Variants of a minibinder against mimivirus protein R644

The starting design is a 90-residue minibinder that lays its β-strands against the phosphatidylethanolamine-binding protein homolog R644 of Acanthamoeba polyphaga mimivirus. All structures and binding changes described here are computed, not measured in the laboratory.

Target: MSNDFKVIINGQNIDNGQKIIFEKSQDVPKPIFDIGDNEYYTIAMVDPDAPSRENPIYKYFLHMLIVNNYQTLVSFQPPSPPKGSGYHRYFFFLLKQPKYIDQNIWKQQINNNSIRREKFNLSEFISDNKLTVIASTYFKTKR

Starting design: RKEVTVKNPPDVYPKDVKEVKGAGIEEVKKDGRKFYFLTLKLKTKDGIVYDYIPLKKNKDGSYTSIHRNGDKRFKATVDKNLVVDFEKLK

A model of the two together, with the target as the first chain:
């Protein structure tokens, strides 16, 4: 079963790997995806190239986390790639949840620092919440 | 994008929101379909961040938040005068 996952920035659907000028990357991304009965999804936006692709000591930087389809846990922080650090990739992952996950479980993950912006361990987060990768896309931008 | 006024921000975030600095409605077209979003610019203790809330457009020109299988803790409505109201559902 495919999901037609799209991410709209500045009124335009991003193509996978598209270069976007910095100013346009400042618009909050609007994910569009299909939700069936009793389906729940997580959307994560991450930068593996923080502070630079050559030396990414903050990999992954978590820019946005939406759970249970529409519930924001980590609000969108716009890209801020340091000047001279080159292109950063900004990935969006559509992740299927096995079920609705209660707010208290998410709060616990925030409180124990499993959910955080710097050095976000995406693979551990996926495993711990039993998430399935359904789709991904990314854009690139730099200052 | 249409600027909107926010009466009461929702108490549904896991972090402190100090101020709603702005809000707008965005229409997006994809594959012949129209999608609407309420976007929020938020001041937090750690800086400026943004949220979105998907909306449906009603026949009378108002908007209502979409909650398909999702969080039911609040309902957002945008009236014809572009004023957003949030209603707690719990």
């Amino acid at each position: 079963m495919s999901n037609d996952f799209k991410v709209i920035i500045n009124g335009q659907n991003i193509d996978n790997g598209q270069k976007i000028i910095f100013e346009k990357s400042q618009d909050v991304p609007k994910p569009i995806f299909d939700i069936g009965d009793n389906e729940y999804y997580t959307i994560a936006m991450v930068d593996p190239d923080a502070p630079s692709r050559e030396n990414p000591i903050y990999k992954y930087f978590l820019h946005m986390l939406i759970v249970n389809n529409y519930q924001t846990l980590v609000s969108f922080q716009p890209p801020s790639p340091p000047k001279g650090s080159g292109y950063h990739r900004y990935f969006f992952f559509l992740l299927k949840q096995p079920k609705y996950i209660d707010q208290n479980i998410w709060k616990q993950q925030i409180n124990n620092n499993s959910i955080r912006r710097e050095k976000f361990n995406l693979s551990e987060f996926i495993s711990d919440n039993k998430l399935t990768v359904i789709a991904s896309t990314y854009f690139k931008t730099k200052r | 994008r249409k600027e909107v006024t926010v009466k009461n921000p929702p108490d549904v975030y896991p972090k402190d929101v100090k101020e709603v600095k702005g809000a707008g409605i965005e229409e997006v077209k994809k594959d012949g379909r129209k999608f609407y979003f309420l976007t929020l610019k938020l001041k937090t203790k750690d800086g400026i961040v943004y949220d979105y809330i998907p909306l449906k457009k009603n026949k009378d020109g108002s908007y209502t938040s979409i909650h398909r299988n999702g969080d039911k803790r609040f309902k957002a409505t945008v009236d014809k005068n572009l004023v957003v109201d949030f209603e707690k559902l719990k």

Binder Val28, Phe35 and Phe37 cover a nonpolar patch formed by target Ile8 and Ile32. The binder's fourth strand, including Tyr50 and Tyr52, runs across target Phe76, Pro31 and Tyr70. Each variant is made from, and compared with, the best design so far, called the reference.

1. Binding to the target under Val28Glu and Asn69Ser is predicted to be severely impaired. In the reference, binder Val28 rests on target Ile8, and binder Asn69 hydrogen-bonds to the backbone of target Gly36. The variant cannot be placed reliably. A carboxylate beside isoleucine is a plausible cost, but either mutation could be responsible.

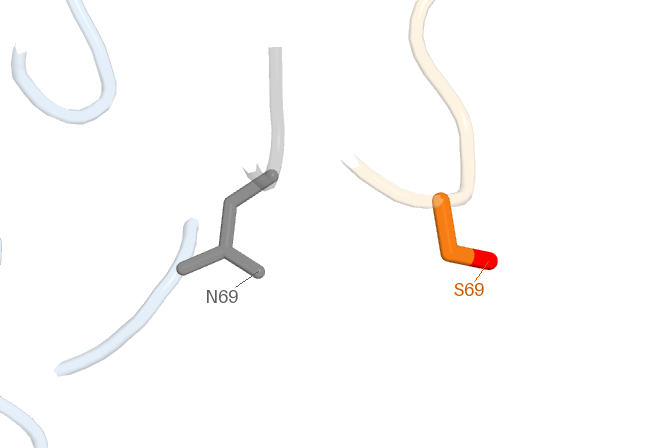
Asn69Ser, with the old binder overlaid on the new pose, the old side chain gray and the new orange; target residues, otherwise blue, are too distant to draw. These views use one predicted model apiece and draw its polar contacts as dashes; the text counts only contacts that most of the models share.

2. Lys30Phe and Val49Thr are expected to strengthen the complex, and both enter the reference. Binder position 30 gives up a salt bridge with target Asp4 and sets a ring against target Lys6, Ile8 and Asn13. Binder Thr49 keeps valine's branched shape while adding a hydrogen bond to target Ser75, and binder Asp46 pairs with target Arg117. Either site may supply the gain.

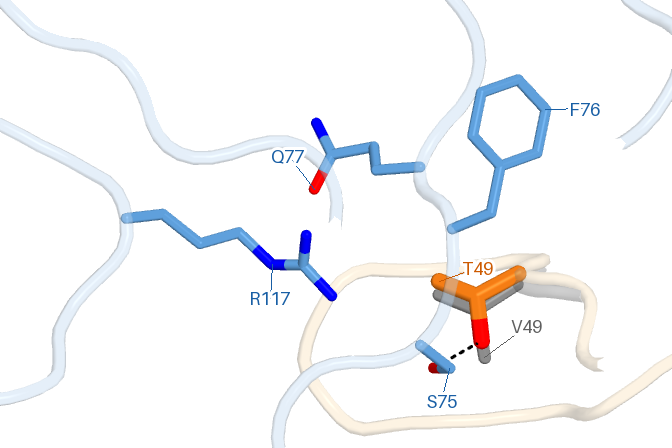
Val49Thr beside target Ser75, Phe76, Gln77 and Arg117.

3. Val4Ile and Val28Phe are expected to weaken binding greatly. No dependable pose emerges. Binder Val4 has no lasting target contact in the reference, whereas binder Val28 meets target Ile8. The ring may be too bulky there, although an effect of Val4Ile is not excluded.

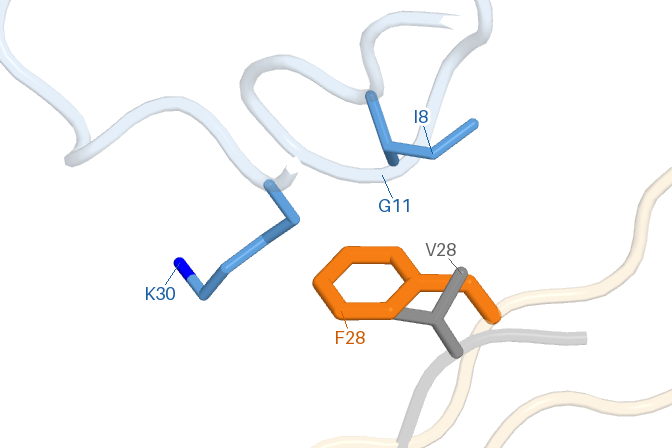
Val28Phe with target Ile8, Gly11 and Lys30.

4. Predicted binding under Ile66Trp and Asn69Tyr is sharply reduced. Binder Ile66 only grazes target Tyr70, and binder Asn69 sits loosely near target Asn38 and Tyr40. Large aromatics might crowd this edge, but the variant's placement is too uncertain to show a cause.

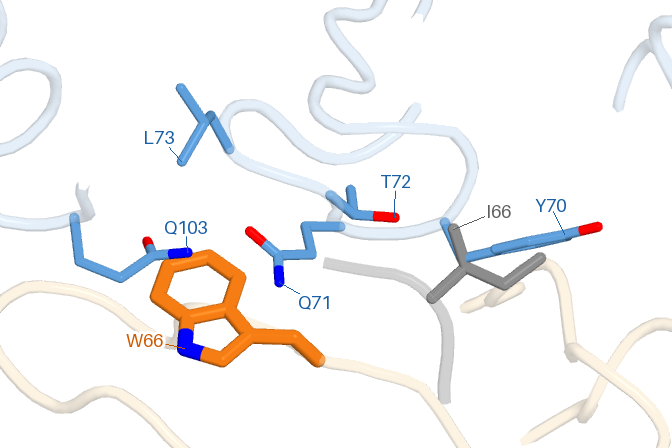
Ile66Trp near target Tyr70, Thr72 and Gln103, with the old binder overlaid on the new pose.

5. Asp31Lys and Arg68Val are expected to strengthen the complex, and both are carried forward. Binder position 31, previously without a stable partner, forms a salt bridge with target Asp4, despite the nearby positive charge of target Lys6. Binder Val68 settles against target Ile35 and Tyr70, where arginine made only glancing contact with the target. Charge pairing and nonpolar packing may both contribute.

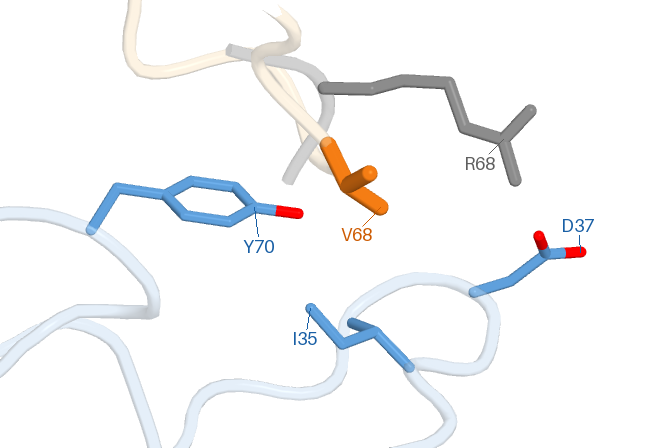
Arg68Val with target Ile35, Asp37 and Tyr70.

6. Asp51Arg and Asn69Arg are expected to weaken binding. Binder position 51 still touches target Thr72 but no longer hydrogen-bonds to it. Binder position 69 loses its hydrogen bonds to the target backbone around Gly36 to Tyr40 and merely brushes target Tyr100. Long arginines seem to be poor substitutes for these short polar side chains, though their effects are not separated.

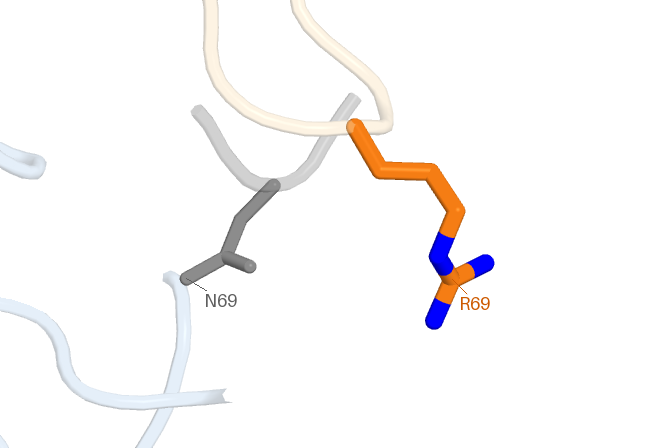
Asn69Arg, with the old binder overlaid on the new pose and no target residue near enough to draw.

7. Binding under Thr49Phe and Tyr52Phe is predicted to be impaired. Binder Phe49 reaches target Arg117 but forfeits threonine's hydrogen bond to target Ser75. Binder position 52 keeps its contacts with target Pro31 and Ile66 without the hydroxyl, which makes position 49 the likelier source of the loss.

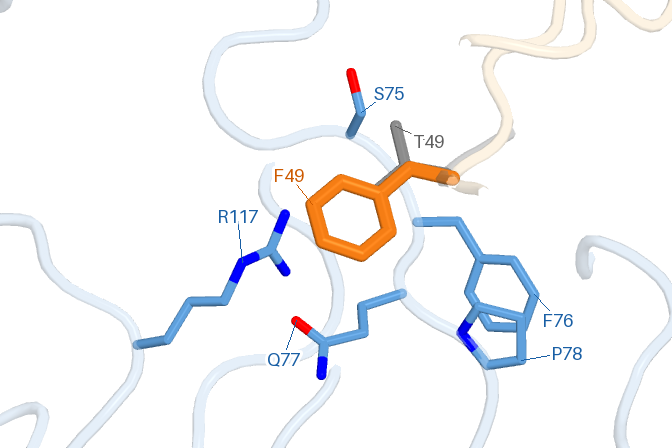
Thr49Phe beside target Ser75 to Pro78 and Arg117.

8. Tyr52Phe and Pro54Leu are expected to strengthen the complex, and this variant becomes the reference. The pose shifts, and binder Phe52 now meets target Val28 and Tyr70 as well as Pro31 and Ile66. Binder Leu54, like the proline, lies on target Tyr70, while binder Val28 gains target Ile32. Fuller nonpolar packing is a reasonable explanation. Since Tyr52Phe also occurs in variant 7, the benefit may depend on leucine or on the pair.

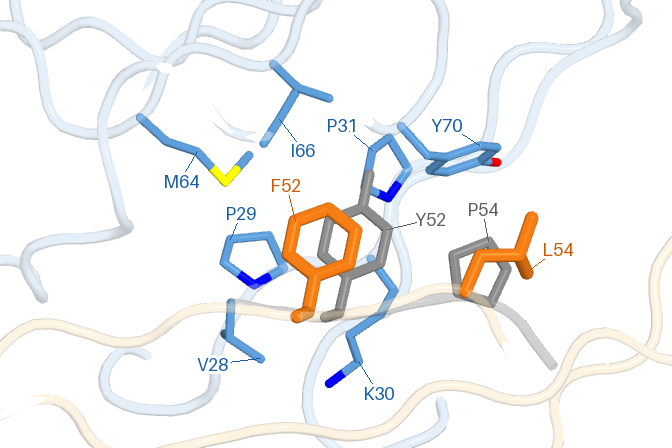
Tyr52Phe and Pro54Leu among target Val28, Pro31, Ile66 and Tyr70.

9. Lys45Pro and Thr49Tyr are expected to weaken binding substantially. Binder position 45 has no persistent target contact in either form. Binder Tyr49 retains target Ser75, Phe76 and Gln77 and adds Arg117, but binder Asp51 loses its hydrogen bond to target Thr72. As in variant 7, a ring at 49 may disturb neighboring contacts; proline could also strain its loop.

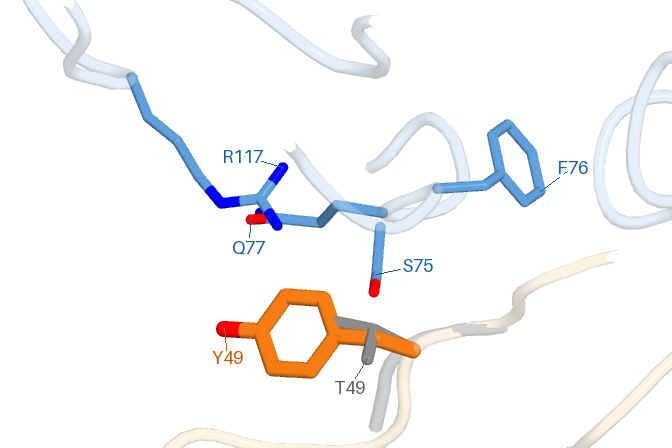
Thr49Tyr with target Ser75, Phe76, Gln77 and Arg117.

10. Modelled binding under Phe35Leu and His67Asn is severely impaired. Binder Leu35 still meets target Ile32, while binder position 67 loses only faint contact with target Tyr70 and Thr72. These changes hardly explain so large a drop. Binder Phe30 and Phe37 also lose contacts, so Phe35 may help to position the neighboring rings.

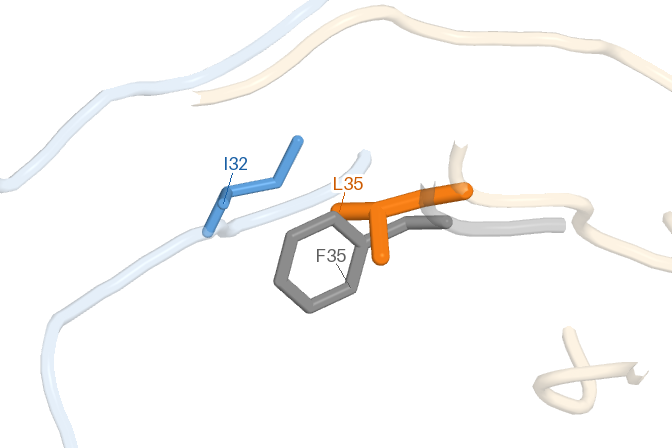
Phe35Leu beside target Ile32.

11. Phe52Trp and Lys59Glu are expected to weaken the complex. Binder Trp52 touches the same target residues as phenylalanine, and binder position 59 has no regular partner before or after. Binder Phe37 loses target Tyr70, perhaps because the larger ring displaces nearby packing, but the contacts do not settle the cause.

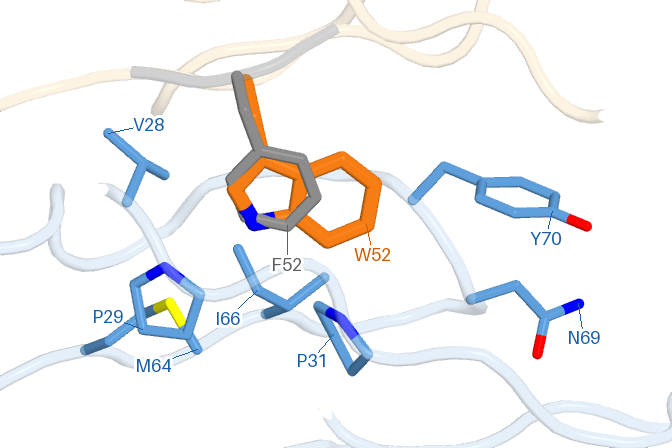
Phe52Trp among target Val28, Pro31, Ile66 and Tyr70.

12. Thr39Val and Val68Arg are expected to leave binding about as it is, and neither is retained. Binder Val39 rests on target Val28, as the similarly shaped threonine does. Binder Arg68 keeps the backbone hydrogen bond to target Thr72, lies against target Trp106 and hydrogen-bonds to target Gln103. The arginine removed in variant 5 thus appears acceptable in the shifted pose.

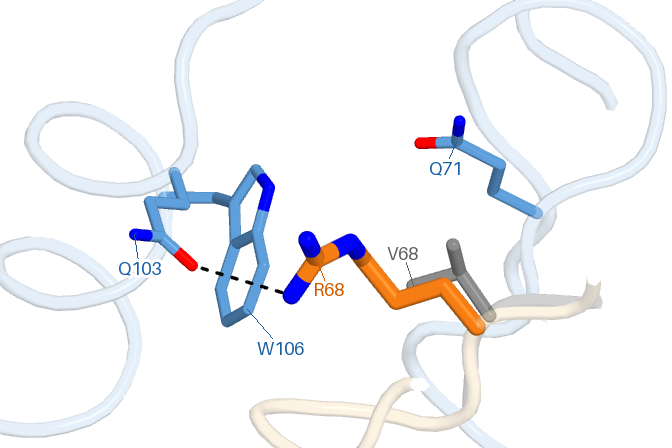
Val68Arg with target Gln71, Gln103 and Trp106.

13. Binding under Val28Glu and Lys31Asn is predicted to be impaired. Binder Glu28 remains against target Ile8 and Ile32, placing a charge on a nonpolar surface. Neutral Asn31 in the binder cannot keep lysine's salt bridges with target Asp4 and Asp34. Both are plausible costs, apparently not offset by a new pairing of binder Arg33 with target Asp34.

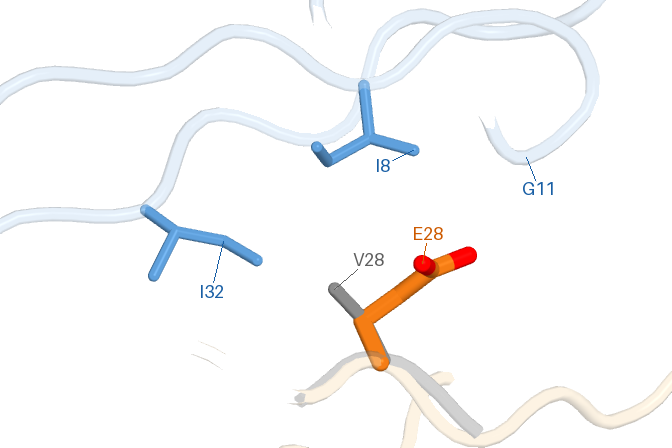
Val28Glu with target Ile8, Gly11 and Ile32.

14. Val28Ser and Val68Tyr are expected to weaken the complex greatly. Binder Ser28 scarcely reaches target Ile8 and Ile32, whereas binder Tyr68 preserves valine's contacts with target Gln71, Thr72 and Gln103. Binder Lys31 also loses its salt bridge with target Asp4. Lost packing at position 28 is the more apparent cause, although tyrosine's bulk may contribute.

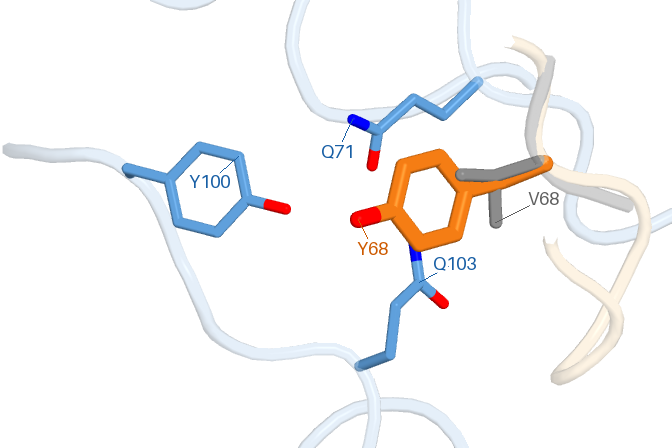
Val68Tyr with target Gln71, Tyr100 and Gln103.

15. Arg1His and Asn69Tyr are expected to leave binding essentially unchanged, and the reference stands. Binder position 1 loses its salt bridge with target Asp27 but also escapes the like charge of target Lys30, effects that may cancel. Binder Tyr69 keeps asparagine's contact with target Thr72 and hydrogen bond to target Ser75. This tolerance points to Ile66Trp as the burden in variant 4, although the pose has since changed.

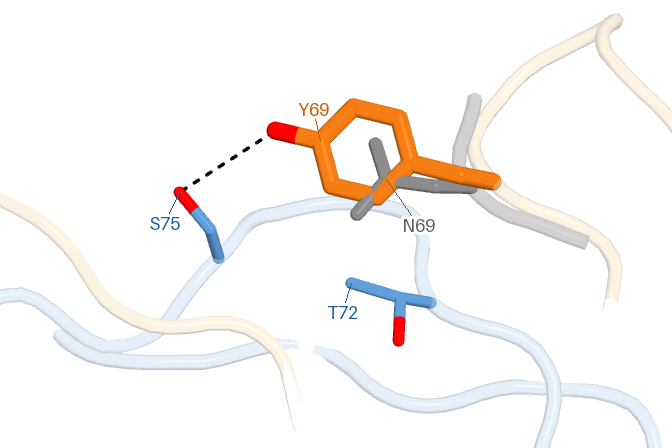
Asn69Tyr beside target Thr72 and Ser75.

The best design overall is variant 8, which carries Lys30Phe, Asp31Lys, Val49Thr, Tyr52Phe, Pro54Leu and Arg68Val. Its interface is modelled with confidence, and its predicted binding is far better than that of the starting design.

Final design: RKEVTVKNPPDVYPKDVKEVKGAGIEEVKFKGRKFYFLTLKLKTKDGITYDFILLKKNKDGSYTSIHVNGDKRFKATVDKNLVVDFEKLK

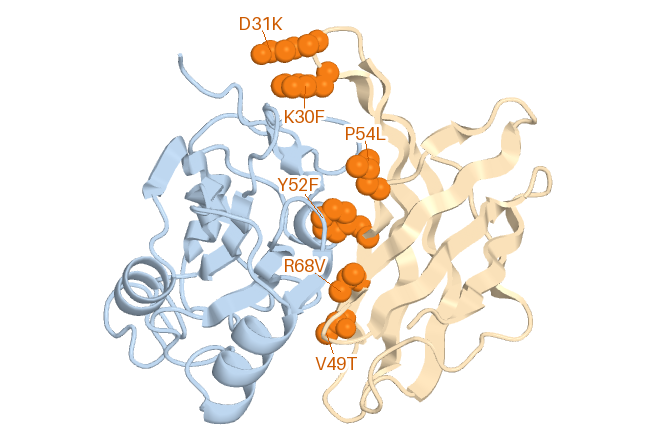
The whole final complex, with the target pale blue, the binder pale orange and the side chains that differ from the start as orange spheres.

For this target, the predictions favor nonpolar packing bordered by matched polar groups, although paired mutations leave each individual preference an inference. Around target Ile8 and Ile32, they favor a compact valine at binder position 28 and phenylalanines at 30, 35 and 37, with binder Lys31 facing target Asp4 and Asp34. Along the fourth strand, they favor binder Phe52 and Leu54 over the surface formed by target Val28, Pro31, Ile66 and Tyr70, and short polar side chains, binder Thr49 and Asp51, near target Ser75 and Thr72. Backbone hydrogen bonds join binder Tyr50 to target Phe76 and binder positions 68 and 70 to target Thr72. Binder positions 1, 39, 68 and 69 tolerate some substitution in the final pose.

In the binder, the predictions argue against a charged, small polar or bulky residue at 28 and an aromatic ring at 49. More tentatively, they disfavor losing the positive charge at 31 or the ring at 35, placing tryptophan at 52 or 66, and introducing arginines at 51 and 69 together.